# Mutating a nanobody against a DUF2442 protein

The target was a DUF2442 domain-containing protein from the Terrabacteria group: MLQPKIKKVVPLKDYKLLLSYETGENKVFAVKPYIAGNWYGELRDISYFKTVHLIPDGTGIAWTNGQDIAPHELYEQSSPL

The binder began as this nanobody: QVQLVESGGGLVQAGGSLRLSCGASGTSSIFRLMGWYRQASGKQRELVASINIYGVELYADSVKGRFTISRDNAKNTVYLQMNSLKPEDTAVYYCKAILRRGGDAIDYWGQGTQVTVSS

The two are predicted to dock like this:
Amino acid sequence: MLQPKIKKVVPLKDYKLLLSYETGENKVFAVKPYIAGNWYGELRDISYFKTVHLIPDGTGIAWTNGQDIAPHELYEQSSPL
Amino acid sequence: QVQLVESGGGLVQAGGSLRLSCGASGTSSIFRLMGWYRQASGKQRELVASINIYGVELYADSVKGRFTISRDNAKNTVYLQMNSLKPEDTAVYYCKAILRRGGDAIDYWGQGTQVTVSS
């Protein structure tokens, strides 16, 4: 099950991400449920949360220390804008 | 046992260059993050540069434009090219690496290598 590629990711308030897909879809993803433990808990720092970036080939997103979220979770669990 | 071993430190005149290396042993896994921290005498350890598994680099403002981080996943090695060195860069430089294990992340640290920049 291939998801469309992401062309842009923008951090929003309340630990949300705006995901713009190559299909023209714009979706909002809530990261807050993932923010737990020693690895994903770093995302609680808002300055760090804002380091989110596209993986180079557009298949997903990651943060500076290497946290990522599965591409299918990003697409399936996000809400239309 | 995962071990990180730094090399390449030493004494250099201001304006000079050094290349630090940090080799990892004891795992064939790819680290989620590799990087360099430094601690000057009497100061807190601070991030210098990091590079994540996707190749995205982060630099402290004080070293941007002068230092370059890179990694070689086949050799499990991270490098720091330090150019235009200043006396303020004098510190013990520590290698850090992060490995995912069993749903958690484990930080590994090297023993440190001294970099001394003379005026």
């Amino acid at each position: 099950m291939l998801q469309p590629k992401i062309k842009k990711v923008v951090p929003l308030k309340d630990y949300k991400l705006l995901l713009s897909y190559e299909t023209g879809e714009n979706k909002v993803f809530a990261v807050k449920p993932y923010i737990a433990g020693n690895w994903y808990g770093e995302l609680r720092d808002i300055s760090y949360f804002k380091t989110v970036h596209l993986i180079p080939d557009g298949t997903g997103i990651a943060w500076t220390n290497g946290q990522d979220i599965a591409p299918h979770e990003l697409y399936e669990q996000s809400s239309p804008l | 046992q995962v071990q990180l071993v730094e090399s390449g430190g030493g004494l250099v005149q201001a304006g000079g260059s050094l290349r630090l290396s940090c080799g990892a042993s004891g795992t064939s896994s790819i680290f989620r993050l590799m990087g360099w921290y430094r601690q000057a005498s009497g100061k807190q350890r601070e991030l210098v540069a990091s590079i994540n598994i996707y190749g995205v680099e982060l630099y402290a403002d004080s070293v941007k434009g002068r230092f370059t981080i890179s990694r070689d996943n086949a050799k499990n090695t991270v490098y720091l090219q330090m150019n235009s060195l200043k006396p303020e860069d004098t510190a013990v430089y520590y290698c850090k690496a992060i490995l995912r294990r069993g749903g958690d992340a484990i930080d590994y640290w090297g023993q440190g290598t001294q970099v001394t920049v003379s005026s």

All structures and binding effects here were computed, not measured. Numbering runs sequentially along each chain rather than following an antibody scheme.

The target site combined an aromatic, partly helical stretch (Tyr34 to Tyr40) with strands and loops bearing His53, Ile55 and acidic Asp68. The nanobody's CDR3 loop met target Asn38 and Trp39, CDR2 lay against the strands, and CDR1 spanned both regions. Each mutant was built from, and compared with, the best design so far: the working design.

## Arg32→Thr/Ser50→His

In CDR1, Arg32 leaned on target Trp39, hydrogen-bonded to the Gly66 backbone and formed a salt bridge with Asp68. CDR2's Ser50 grazed target Thr64. The mutant ranked far lower and was dropped. It had no reliable docked position, perhaps because short, neutral threonine cannot replace the salt bridge.

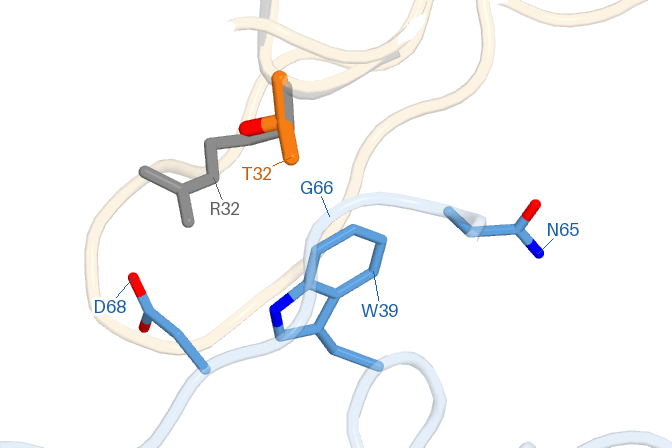
Arg32→Thr overlaid on the earlier pose, with the old side chain gray, the new one orange, and target Trp39, Gly66 and Asp68 blue. In every panel, a dashed line is a polar contact in that particular model; the text counts only contacts that most of the models share.

## Arg32→Lys/Tyr54→Leu/Val56→Arg

Arg32, paired with target Asp68, changed alongside two CDR2 residues. Tyr54 lay against target Ile55 and Ala62 and hydrogen-bonded to Asp68, while Val56 touched target His53. These mutations were predicted to destabilize the complex severely and were discarded. The binding geometry was uncertain, but leucine lacks both tyrosine's ring and its hydroxyl, a plausible cost.

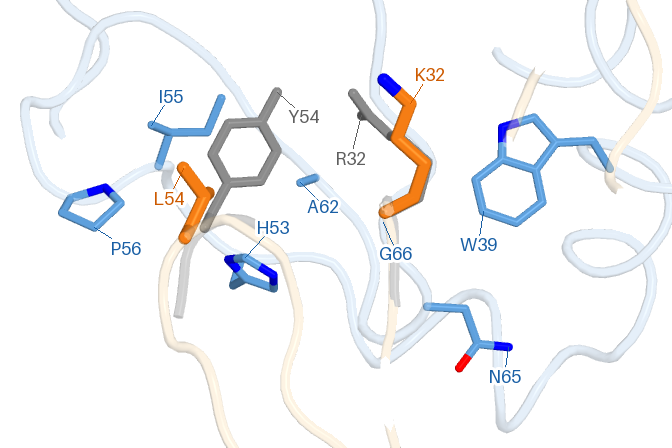
Arg32→Lys/Tyr54→Leu overlaid on the earlier pose, near target Trp39, Ile55 and Ala62.

## Arg32→Asn/Leu58→Gln/Asp104→Met

Whereas Arg32 engaged target Trp39, Gly66 and Asp68, binder Leu58 and Asp104 only brushed target Thr64 and Asn38, respectively. A far poorer predicted binder resulted, and the starting design stayed. No dependable pose emerged; losing the positive charge was again a possible cause.

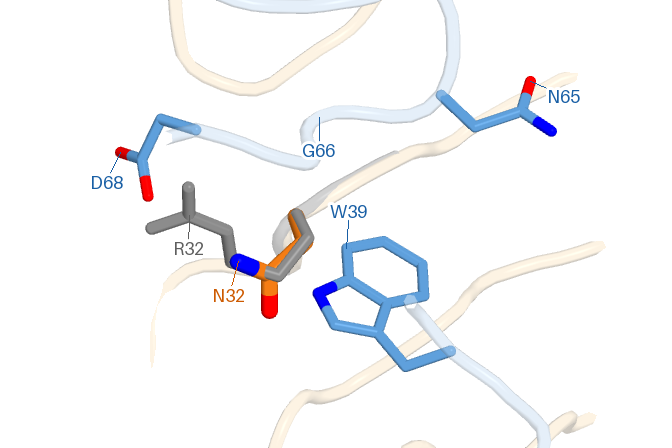
Arg32→Asn overlaid on the earlier pose, near target Trp39, Gly66 and Asp68.

## Ile98→Thr/Gly103→Tyr

In CDR3, Ile98 rested against target Trp39, and Gly103 had no lasting contact. The pair was expected to enhance affinity, and this mutant became the working design.

Thr98 still touched target Trp39. Tyr103 settled against target Tyr34, Ala36 and Tyr40, its backbone hydrogen-bonding to those of Asn38 and Trp39, while binder Leu58 slipped off target Thr64. Burying a ring among the target's aromatics probably helped, though neither mutation was tested alone.

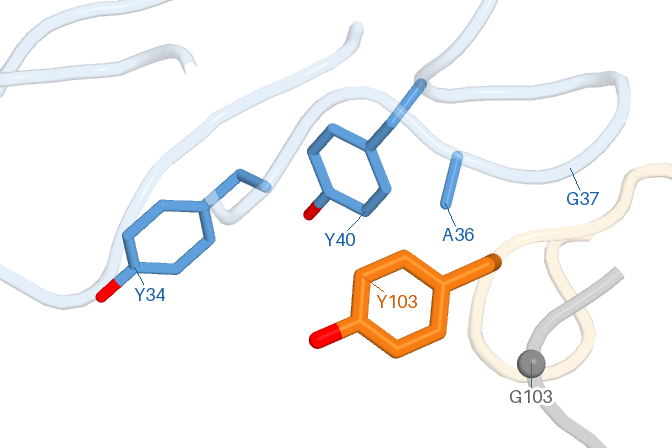
Gly103→Tyr near target Tyr34, Ala36 and Tyr40, with the old binder overlaid on the new pose.

## Val56→Leu

Val56 sat against target His53. With leucine, the design ranked about the same, so valine stayed. The longer side chain also reached target Thr64, as binder Leu58 did once more, but Arg32 lost its hydrogen bond to target Gly66. The gains and the loss may have cancelled.

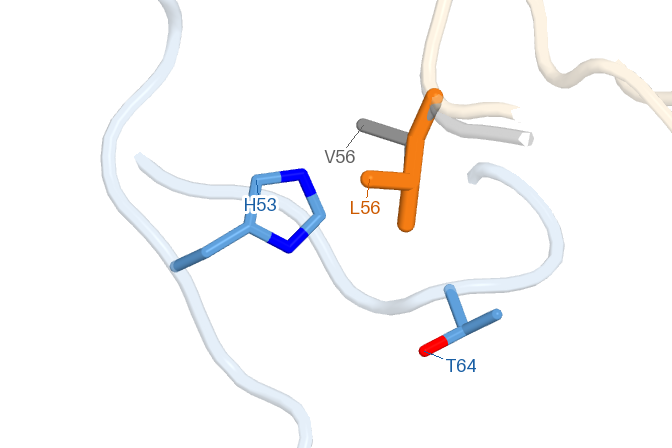
Val56→Leu beside target His53 and Thr64.

## Ala105→Gly

CDR3's Ala105 touched target Trp39 and hydrogen-bonded through its backbone to Asn38. Removing its methyl group was predicted to stabilize the complex, and the mutation was carried forward.

Gly105 kept the hydrogen bond but left Trp39. Binder Arg100 gained a salt bridge to target Asp68, while Tyr103 lost its backbone bond to target Asn38. Glycine's flexibility may have let the loop bring those opposite charges together.

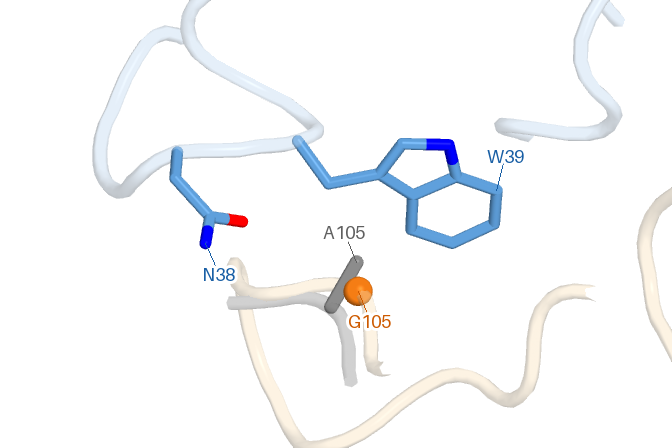
Ala105→Gly beside target Asn38 and Trp39.

## Tyr54→Phe

Tyr54 contacted target Ile55, Ala62 and Asp68, hydrogen-bonding to the last. The phenylalanine version was expected to be a weaker binder and was not kept. Its ring retained the same neighbors, but the hydrogen bond vanished, suggesting that the hydroxyl itself mattered.

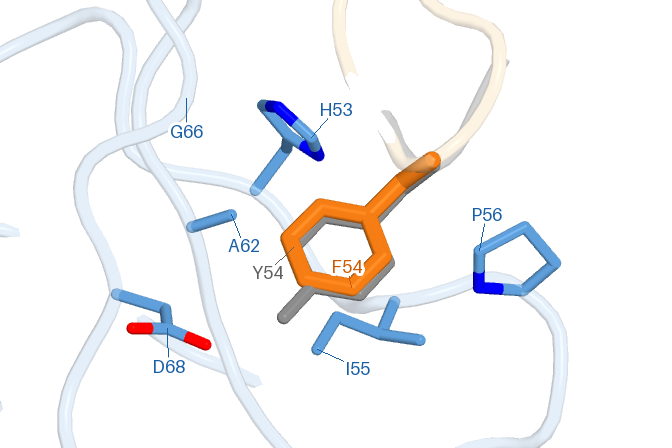
Tyr54→Phe among target Ile55, Ala62 and Asp68.

## Val56→Asn/Arg100→Trp/Gly105→Ile

Val56 touched target His53, and Gly105 bonded to target Asn38. Arg100 lay along target Trp39 and Tyr40, hydrogen-bonding to Tyr40 and pairing with Asp68. This combination ranked far lower and was set aside. It could not be placed reliably; tryptophan cannot supply arginine's charge, and branched isoleucine may have constrained the loop.

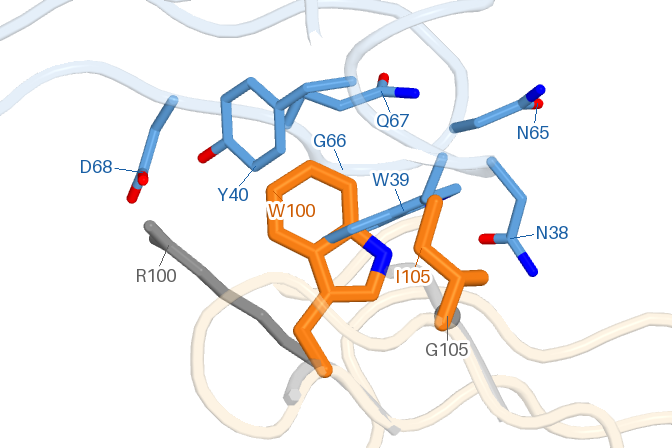
Arg100→Trp/Gly105→Ile overlaid on the earlier pose, near target Asn38, Trp39, Tyr40 and Asp68.

## Asn52→Tyr/Tyr103→Gly/Asp104→Ser

CDR2's Asn52 hydrogen-bonded to the target backbone at Trp63 and Thr64 and touched Gly66. Tyr103 covered target Tyr34, Ala36 and Tyr40, and Asp104 bonded to target Asn38's backbone. Replacing them was expected to reduce affinity sharply, so all three stayed. No clear pose formed, possibly because position 52 became crowded while position 103 lost its ring.

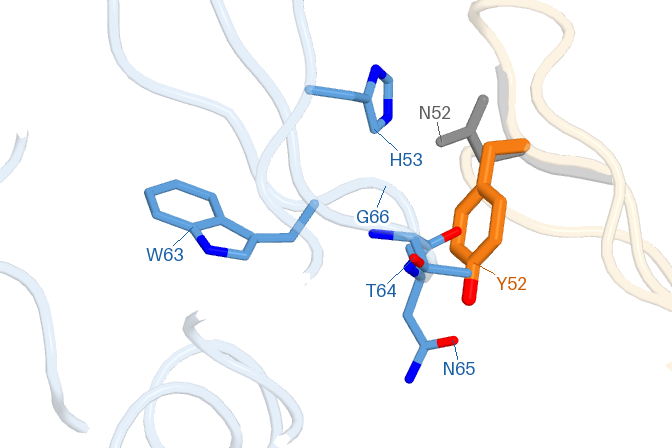
Asn52→Tyr overlaid on the earlier pose, near target His53, Trp63 and Thr64.

## Arg32→Thr/Tyr54→Met/Gly105→Ser

Arg32 and Tyr54 both engaged target Asp68, while Gly105 bonded to target Asn38. The mutant was a much poorer predicted binder and went no further. Its placement was unresolved, but stripping a charge and a tyrosine hydroxyl from around Asp68 seemed a likely contributor.

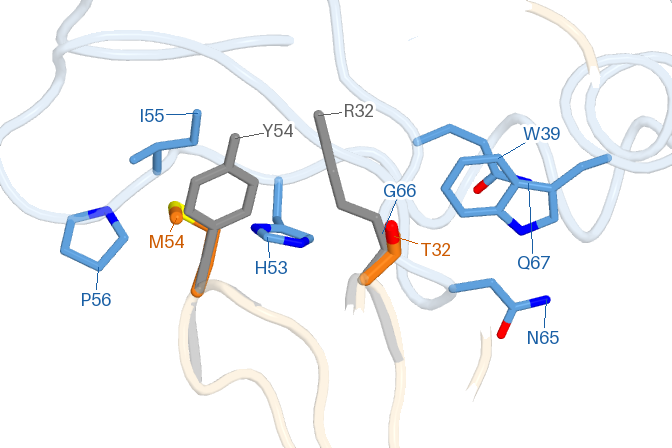
Arg32→Thr/Tyr54→Met overlaid on the earlier pose, near target Trp39, Ile55 and Gly66.

## Leu33→Trp/Tyr54→His

CDR1's Leu33 rested on target Asn65, and Tyr54 spanned target Ile55, Ala62 and Asp68. The pair was predicted to destabilize the complex greatly and was rejected. Without a trustworthy pose the cause remained open: tryptophan may have been too bulky, or histidine too short to reach Asp68.

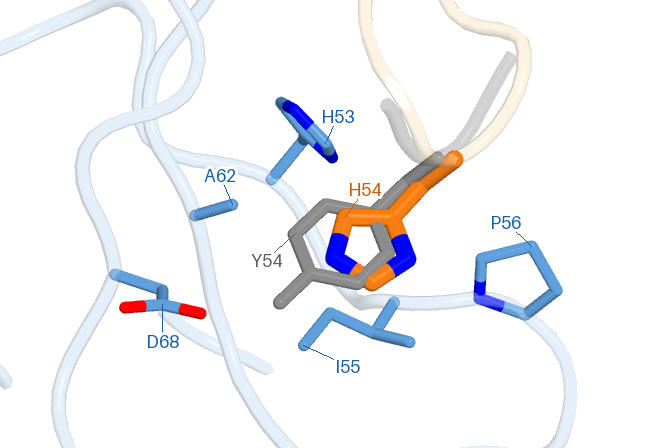
Tyr54→His overlaid on the earlier pose, near target Ile55, Ala62 and Asp68.

## Ser29→Phe/Arg32→Lys/Glu57→Thr

Ser29 in CDR1 and Glu57 in CDR2 made no persistent contacts, whereas Arg32 engaged target Trp39, Gly66 and Asp68. The mutant ranked higher and became the working design.

Lys32 preserved the salt bridge and Trp39 contact, and touched Gly66 without a hydrogen bond. Binder Tyr54 additionally reached target His53 and Pro56. Phe29 and Thr57 found no regular partners, so contacts did not reveal which mutation helped. Lysine's fit here suggested that the earlier Lys32 mutant suffered from its other mutations, although CDR3 had also changed since.

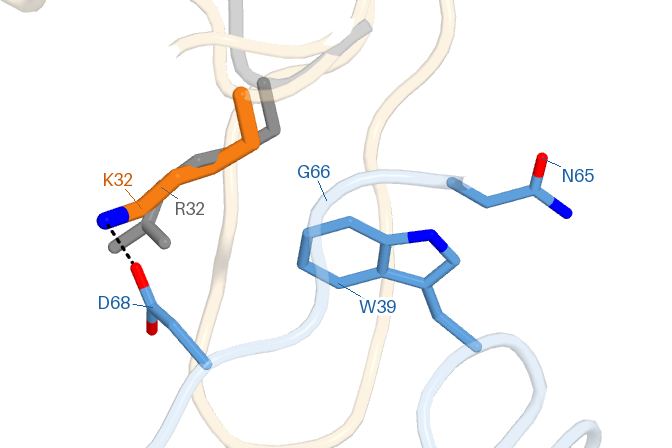
Arg32→Lys beside target Trp39, Gly66 and Asp68.

## Tyr54→Phe alongside Lys32

Tyr54 now touched target His53, Ile55, Pro56 and Ala62 while still hydrogen-bonding to Asp68. Phenylalanine was again expected to reduce affinity, and tyrosine remained. Phe54 lost Asp68 entirely but kept the other neighbors, so broader ring contact apparently could not replace the hydroxyl.

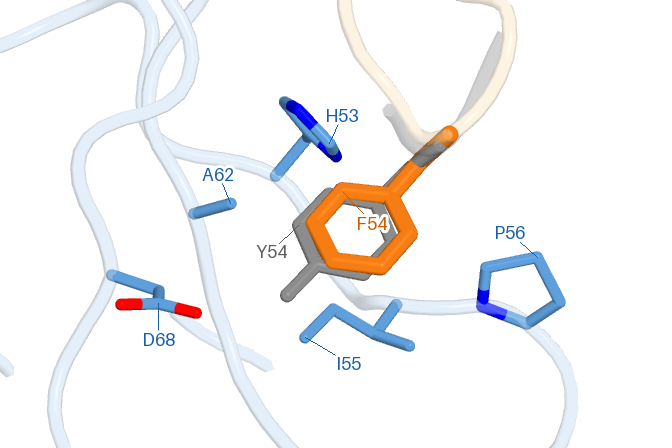
Tyr54→Phe among target His53, Ile55, Pro56, Ala62 and Asp68.

## Asn52→Asp/Tyr54→Trp/Asp104→Leu

Asn52 hydrogen-bonded to target His53, Trp63 and Thr64, Tyr54 to target Asp68, and Asp104 to target Asn38. Expected to be a far weaker binder, this mutant was abandoned. It lacked a settled pose. Aspartate cannot donate hydrogen bonds as asparagine does, and tryptophan has no hydroxyl; either could have mattered.

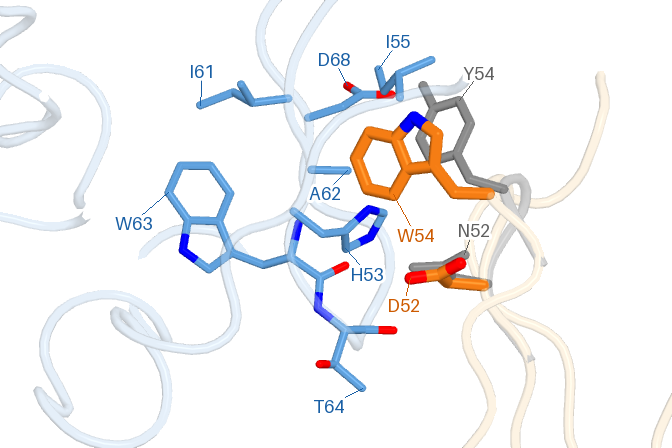
Asn52→Asp/Tyr54→Trp overlaid on the earlier pose, near target His53, Trp63, Thr64 and Asp68.

## Tyr54→Arg/Leu58→Tyr

Tyr54 lay across the target strands and bonded to Asp68, while Leu58 skimmed target Thr64. The mutant ranked much lower, leaving the working design unchanged. No convincing arrangement appeared. Arginine could in principle pair with Asp68, but may have fitted poorly where a ring had covered nonpolar side chains.

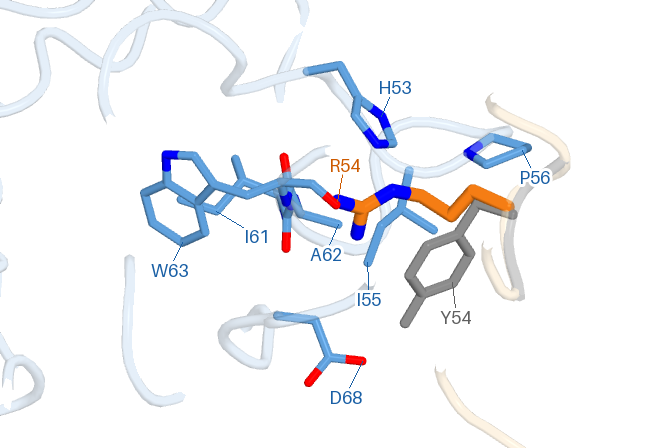
Tyr54→Arg overlaid on the earlier pose, near target Ile55, Ala62 and Asp68.

## Gly105→Phe

Gly105 met target Asn38 through a backbone hydrogen bond. Phenylalanine was predicted to destabilize the complex, so glycine stayed.

Phe105 pressed against target Asn38 and Trp39 but lost that bond. Binder Tyr103 left target Tyr34 and traded its backbone bond with Tyr40 for one with Asn38, and binder Asp104 switched from Asn38's backbone to its side chain. The added bulk probably pushed CDR3 into a less favorable position.

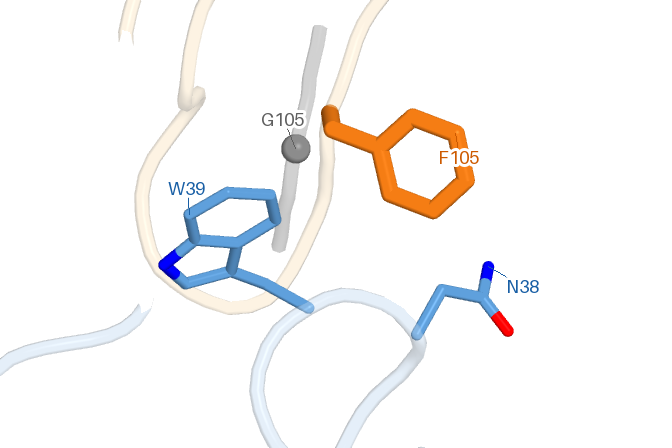
Gly105→Phe beside target Asn38 and Trp39.

## Asn52→Arg/Gly105→Ala

Asn52 bonded to target His53 and the Trp63 and Thr64 backbone, and Gly105 to target Asn38. The result, a far poorer predicted binder, was discarded. Its pose was indeterminate. Alanine had already ranked below glycine, and arginine was probably too long for asparagine's niche.

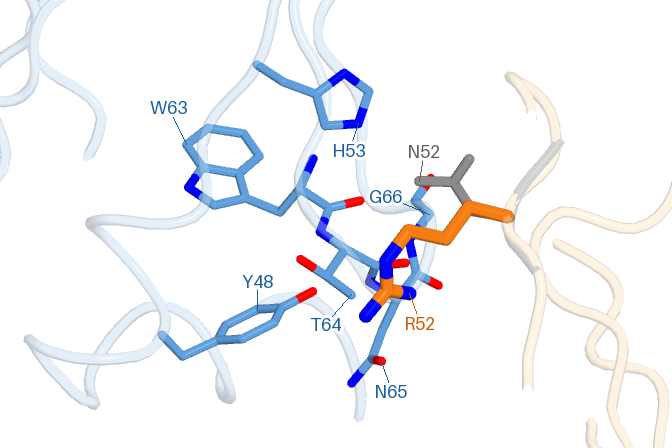
Asn52→Arg overlaid on the earlier pose, near target His53, Trp63 and Thr64.

## The final design and what the target wants

The best design carried Ser29→Phe/Arg32→Lys/Glu57→Thr/Ile98→Thr/Gly103→Tyr/Ala105→Gly. It ranked far higher than the start, with a confidently modelled interface.

Its sequence: QVQLVESGGGLVQAGGSLRLSCGASGTSFIFKLMGWYRQASGKQRELVASINIYGVTLYADSVKGRFTISRDNAKNTVYLQMNSLKPEDTAVYYCKATLRRGYDGIDYWGQGTQVTVSS

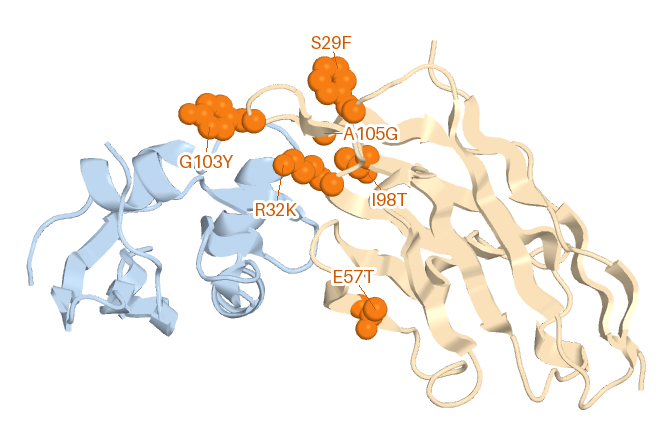
The final complex, with the target pale blue, the binder pale orange and side chains differing from the start as orange spheres.

The predictions favored surrounding target Asp68 with complementary binder side chains: lysine or arginine at 32, arginine at 100 and tyrosine at 54. Tyr54 had the cleanest support, since removing just its hydroxyl lowered the ranking in both backgrounds. Nearby, compact Asn52 suited hydrogen bonding to the target backbone.

At the target's aromatic stretch, the favored CDR3 offered a tyrosine ring at 103, introduced together with Thr98, and flexible glycine at 105, with Asp104 holding target Asn38. Binder position 56 accepted valine or leucine.

The predictions argued against bulk at 105 and replacing Tyr54. Mutants that removed the charge at 32 or 100, or replaced Asn52, also ranked far lower, though always with other mutations present.